# Reading a minibinder interface, edit by edit

The target is an ABM domain-containing protein from Pseudomonas: MLMQTHITVLDAPPGRCEELGGYLRDLLEPVRGLEGCVAFELHRDRQRWQLLGSWRSNADLDRYFHAPLLQEVLDSAWRSGAIQHLESRAA

The starting design is a 92-residue minibinder: MTEEEIVKILVGQVKKVHEKMLGTTDAGILKELIKEVLEIFKKLKQPRAIRARWIIMIIMTFYAIDNFLKGDITPEEFVEAIRSIYNDYLKN

A model of the two together, with the target as the first chain:
Amino acid sequence: MLMQTHITVLDAPPGRCEELGGYLRDLLEPVRGLEGCVAFELHRDRQRWQLLGSWRSNADLDRYFHAPLLQEVLDSAWRSGAIQHLESRAA
Amino acid sequence: MTEEEIVKILVGQVKKVHEKMLGTTDAGILKELIKEVLEIFKKLKQPRAIRARWIIMIIMTFYAIDNFLKGDITPEEFVEAIRSIYNDYLKN
């Protein structure tokens, strides 16, 4: 079965990139513990963050999308204004 | 107009575009509808009204779109991904 790679790209407003990174870093250990998570990494490119996840199956990726922690972290970052732009893609 | 009212309108527009996608497997039509939904996503910037539910819906739609535009899934597989998102987040 082919691995499912998902990348979330997030931009912070000027001067708030480190604050956004702080929200996103809270995801690393818990998400890596989810069933079917092969890899989960946080990378910074200038003022942009990327969450890179590899999942054993589409069902595992879907479970990640619905994980309460992911929703809580994104909601908190978004409500604080730390996310200026958000998109996602396959690898 | 309040942020809540703006988000409700924009999510309603996203719902309608998803519904149109469910009615076709023509790649050209789907690509035009993708342009429409991406323009709507650019307008969803209301920090106090947007909730994780809508953020996750956006993420899943981007993922399906990218897989489709890269040729990794067929138009039929794309529509089925859109149907799943629609049923889970937009139908009601």

The site spans target helices, which carry Phe65, His66, Leu74, Asp75 and Trp78, and target strands, which carry His6 and the stretch from Leu86 to Ala90. The binder lays its third helix across both, while the preceding loop reaches target Trp78 and Arg79. All structures and binding changes here are computed, not measured. Edits are always to the binder, and each candidate is built from and compared with the running best, initially the starting design.

## Lys70→Arg

Q: Lys70, on the third helix, hydrogen-bonds to the backbone of target Ala90 and Ala91. What does arginine do here?

A: Predicted affinity holds steady, so lysine stays. Arginine keeps the bond to target Ala90, which may be enough.

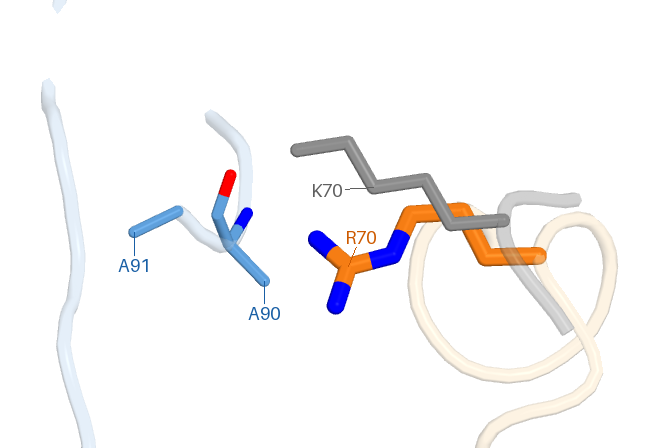
Lys70→Arg, with the old side chain in gray, the new one in orange, and target Ala90 and Ala91 in blue. In every panel, a dashed line is a polar contact in that particular model; the text counts only contacts that most of the models share.

## Ile50→Met

Q: Loop residue Ile50 rests against target Trp78. How does methionine compare?

A: The modelled interface is about as good, and isoleucine remains. Methionine meets the same tryptophan, suggesting some freedom in hydrophobic shape.

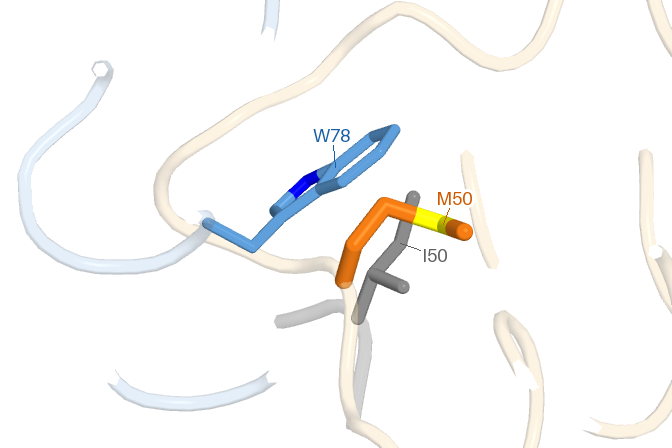
Ile50→Met beside target Trp78.

## Met60→Trp

Q: Met60, midway along the third helix, touches target Phe65 and His66. What if it becomes tryptophan?

A: The modelled interaction gets weaker. Tryptophan cannot be placed reliably; perhaps its rigid rings fit less easily than a flexible chain.

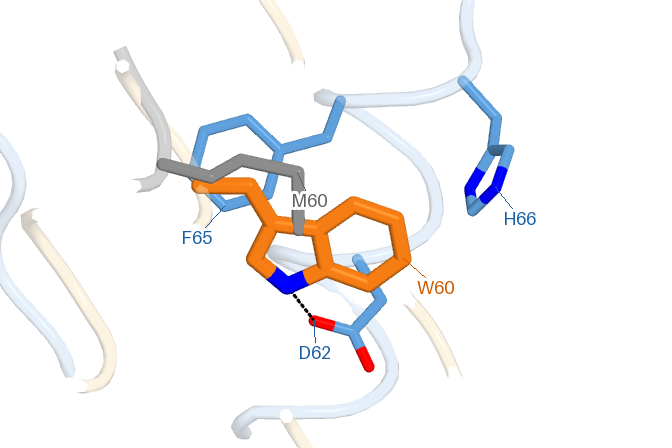
Met60→Trp near target Asp62, Phe65 and His66.

## Asp66→Phe

Q: Further along, Asp66 lies against target Arg89 and hydrogen-bonds to the Ala90 backbone. How does phenylalanine fare?

A: Predicted affinity falls. The new geometry is uncertain, but phenylalanine's side chain cannot make that hydrogen bond, a likely cost.

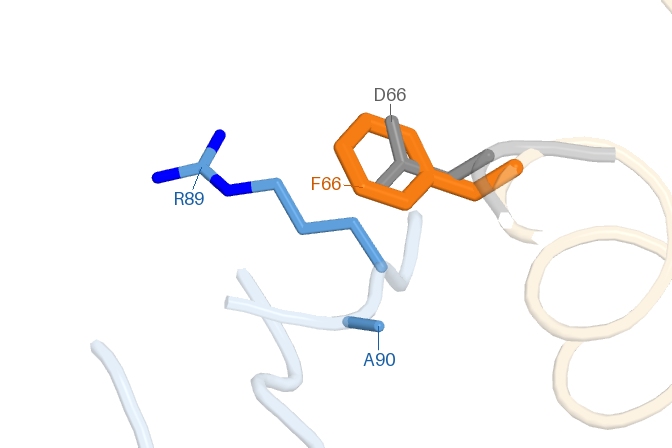
Asp66→Phe beside target Arg89 and Ala90.

## Ala52→Val

Q: Ala52, early in the third helix, contacts target Gln71. What follows from valine?

A: Predicted affinity hardly moves, and alanine stays. Valine also reaches target Asp75, and binder Arg51 no longer sits near the like-charged target Arg79, without evident net benefit.

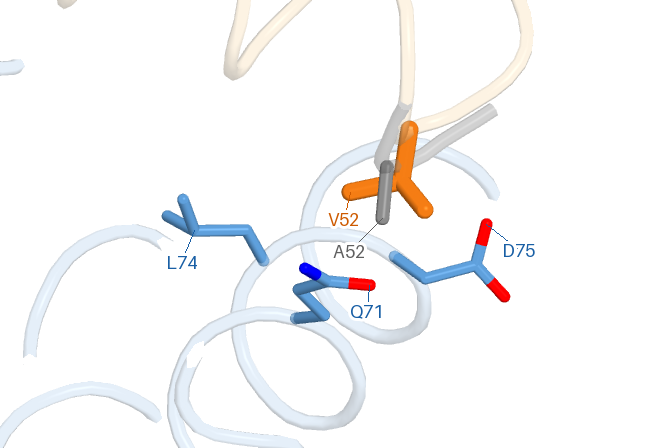
Ala52→Val near target Gln71, Leu74 and Asp75.

## Tyr63→Ala

Q: Helical Tyr63 touches target His6, Leu61, Arg89 and Ala90, and hydrogen-bonds to target Gln4 and, through its backbone, Ser88. What happens with alanine?

A: The modelled interface deteriorates sharply. No dependable arrangement emerges, but a methyl group presumably leaves the ring's space unfilled.

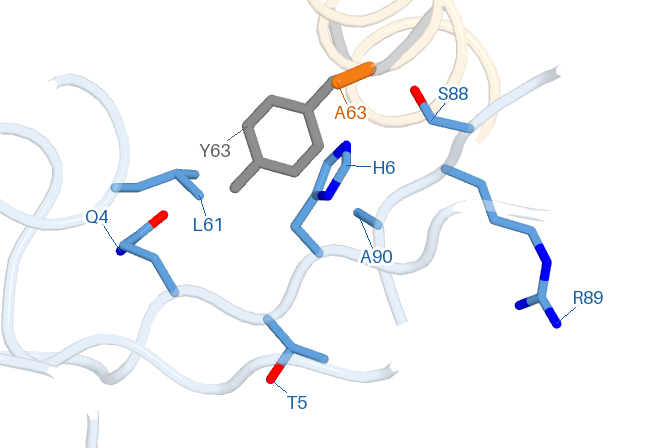
Tyr63→Ala laid onto the earlier design's pose, with target residues including Gln4, His6, Leu61 and Arg89.

## Ile59→Ser

Q: A turn earlier, Ile59 nestles against target Phe65 and Leu86, its backbone hydrogen-bonding to target Ser88. How does serine do?

A: Predicted affinity falls steeply. Serine's contacts are unresolved; a small polar group probably covers this hydrophobic patch poorly.

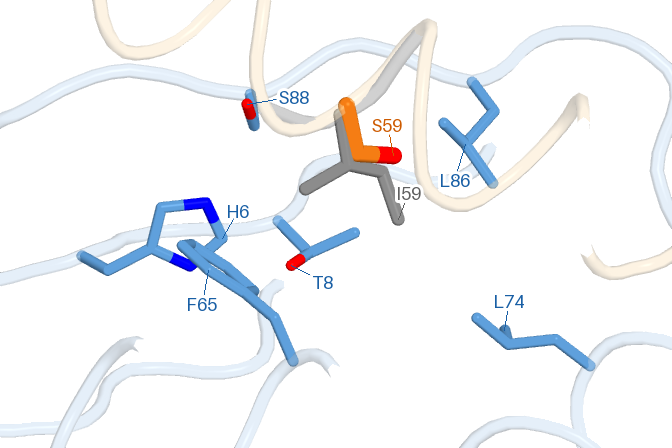
Ile59→Ser laid onto the earlier design's pose, with target residues including Phe65, Leu86 and Ser88.

## Ala52→Gly

Q: What if Ala52, still touching target Gln71, gives up its methyl group?

A: The modelled interaction gets stronger, making this the running best. The Gly52 backbone hydrogen-bonds to target Asp75, against which binder Arg51 now also packs. Hydrogen bonds appear between binder Pro47's backbone and target Trp78, and between binder Asp88 and target His66. Since valine matched alanine, size alone seems insufficient as an explanation; glycine may let the backbone settle differently.

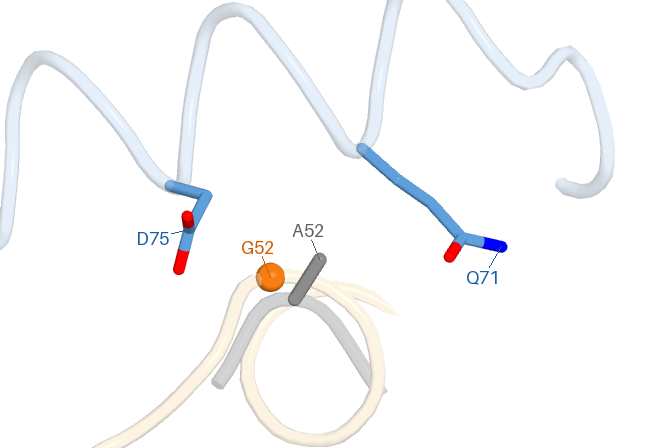
Ala52→Gly beside target Gln71 and Asp75.

## Gly52→Arg and Lys70→Ile

Q: Gly52 bonds to target Asp75, while Lys70 bonds to the target's Ala90 and Ala91 backbone near Arg89. What do arginine and isoleucine, respectively, do together?

A: The modelled interaction gets much weaker, and neither edit is kept. Their placement is unclear. Crowding at position 52 or lost hydrogen bonding at 70 could be responsible, but the pair cannot be separated.

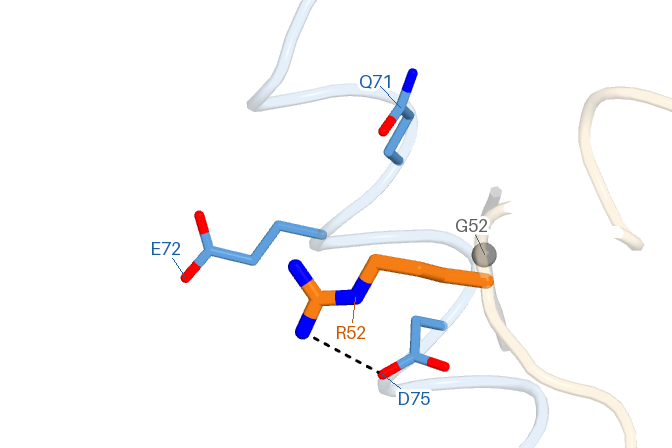
Gly52→Arg near target Gln71, Glu72 and Asp75.

## Ile55→Tyr

Q: Ile55, on the third helix, sits among target Leu74, Trp78 and Leu86. How does tyrosine compare?

A: There is a large fall in predicted affinity. Without a trustworthy structure, one can only infer that a long, polar-tipped ring suits this hydrophobic cluster badly.

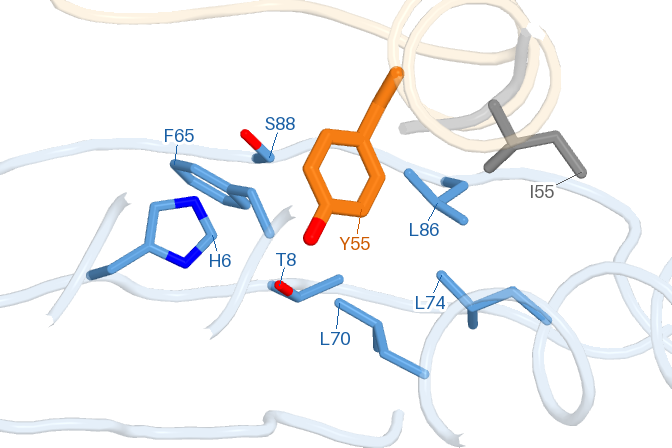
Ile55→Tyr among target residues including Phe65, Leu74 and Leu86.

## Pro47→Tyr and Ile50→Leu

Q: In the loop, Pro47's backbone hydrogen-bonds to target Trp78, and Ile50 leans on that residue. What comes of tyrosine at 47 with leucine at 50?

A: The modelled interface improves greatly, and both edits join the running best. Both positions keep their contacts. Binder Arg48 gains contact with target Gly81 and a hydrogen bond to the target's Ile83 backbone, while binder Tyr89 loses its bond to target His66. The loop may sit better overall, though neither edit can be credited alone.

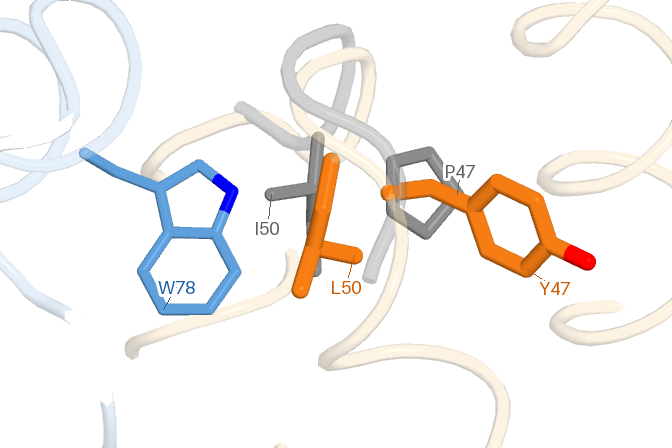
Pro47→Tyr and Ile50→Leu around target Trp78.

## Lys70→Phe

Q: Lys70 still hydrogen-bonds to the backbone of target Ala90 and Ala91. What does phenylalanine change?

A: The modelled interface deteriorates, so lysine remains. Phenylalanine finds no lasting target contact. With arginine tolerated earlier, this suggests a preference for a long hydrogen-bond donor.

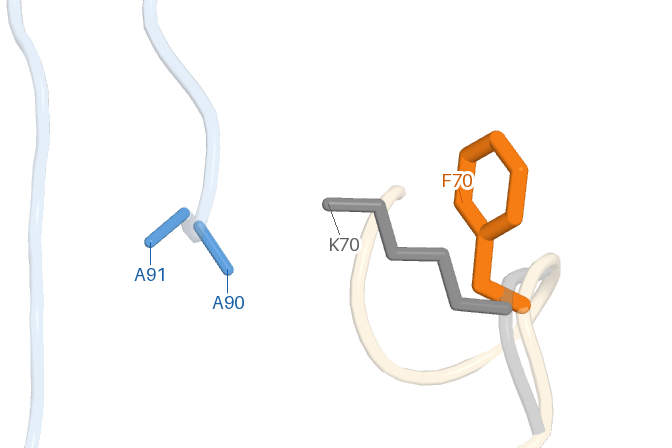
Lys70→Phe near target Ala90 and Ala91.

## Asn67→Lys

Q: Asn67, late in the third helix, only grazes target Ala90. What is the effect of lysine?

A: Predicted affinity rises, and the edit carries forward. Lys67 lies against target Ala90, so its longer reach may help, even though binder Lys70 now sits near the positive target Arg89.

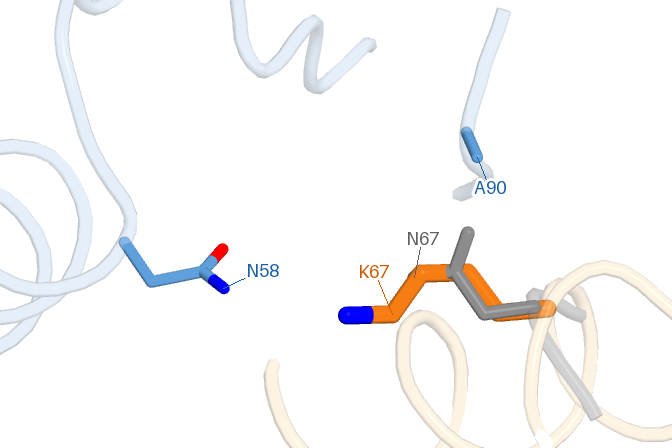
Asn67→Lys near target Asn58 and Ala90.

## Phe62→Glu

Q: Helical Phe62 rests on target strand residues Glu87 and Ser88. How does glutamate fare?

A: The modelled interaction gets stronger, and this candidate becomes the running best. Glu62 touches target Ser88 and hydrogen-bonds to its backbone, which probably suits an acceptor better than a hydrocarbon ring. Binder Asp88 also loses a like-charge approach to target Asp62, while binder Lys67 gives up its contact with target Ala90.

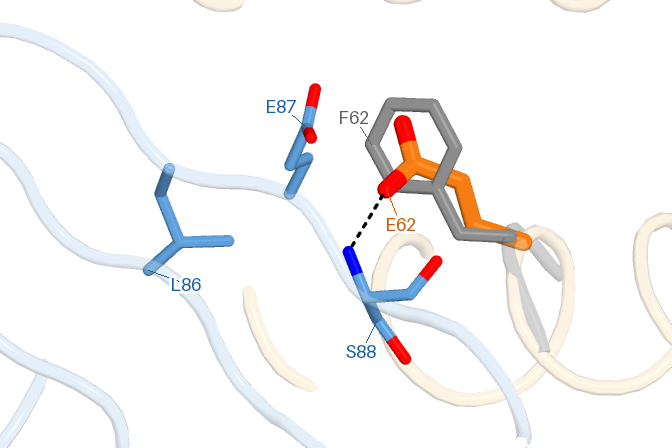
Phe62→Glu beside target Leu86, Glu87 and Ser88.

## Tyr47→Met

Q: Loop residue Tyr47 hydrogen-bonds through its backbone to target Trp78. What happens with methionine?

A: Predicted affinity is essentially unchanged, and tyrosine stays. Methionine makes the same bond, which apparently needs no aromatic side chain.

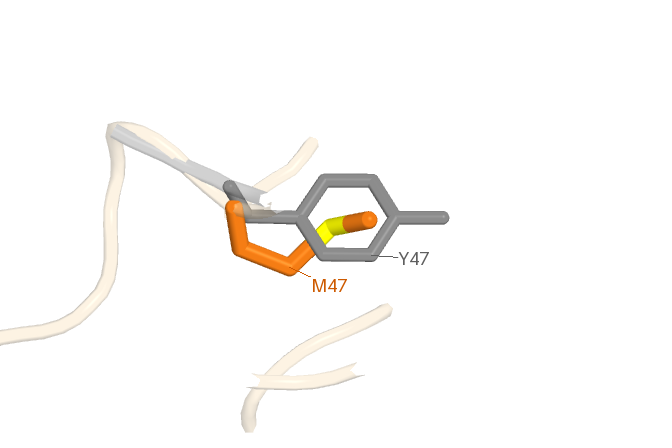
Tyr47→Met, with no target residue close enough to draw.

## Tyr63→Met

Q: Tyr63 now touches target His6, Leu61, Phe65, Arg89 and Ala90. How does methionine do in its place?

A: Predicted affinity falls, and tyrosine is retained. Methionine keeps target His6, Phe65 and Arg89 but loses Leu61 and Ala90. Together with the alanine result, this suggests that the broad ring fills the space best.

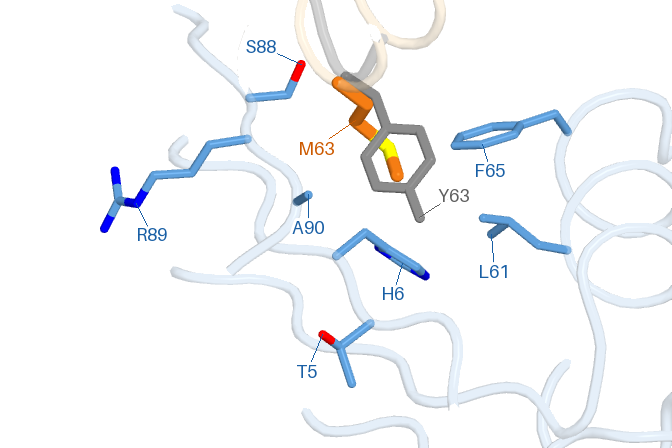
Tyr63→Met among target residues including His6, Leu61, Phe65 and Arg89.

## The overall best

The best design carries Pro47→Tyr, Ile50→Leu, Ala52→Gly, Phe62→Glu and Asn67→Lys. Its interface is confidently modelled, and its predicted interaction is much stronger than that of the start.

Its sequence: MTEEEIVKILVGQVKKVHEKMLGTTDAGILKELIKEVLEIFKKLKQYRALRGRWIIMIIMTEYAIDKFLKGDITPEEFVEAIRSIYNDYLKN

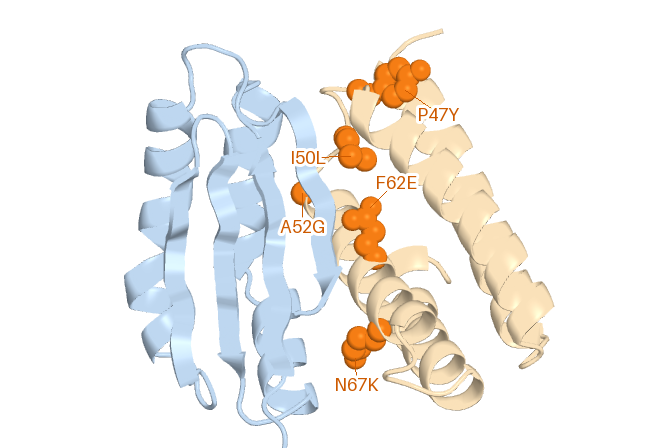
The final complex, with the target in pale blue, the binder in pale orange, and side chains differing from the start as orange spheres.

## What this target wants

The predictions favor a hydrophobic core on the binder's third helix: isoleucine at 55 against target Leu74, Trp78 and Leu86, isoleucine at 59 and methionine at 60 against target Phe65, and tyrosine at 63 spanning target helix and strands.

Along the target's Ser88 to Ala91 backbone, they favor hydrogen-bonding partners: glutamate at binder position 62, aspartate at 66, and lysine or arginine at 70. Lysine is preferred to asparagine at 67, though its contact does not persist. Near target Asp75 and Trp78, they favor glycine at binder position 52, and leucine at 50 paired with tyrosine or methionine at 47.

They disfavor shrinking binder residue 63, putting a small polar residue at 59, introducing large rings at 55 or 60, and trading the polar groups at 66 or 70 for phenylalanine.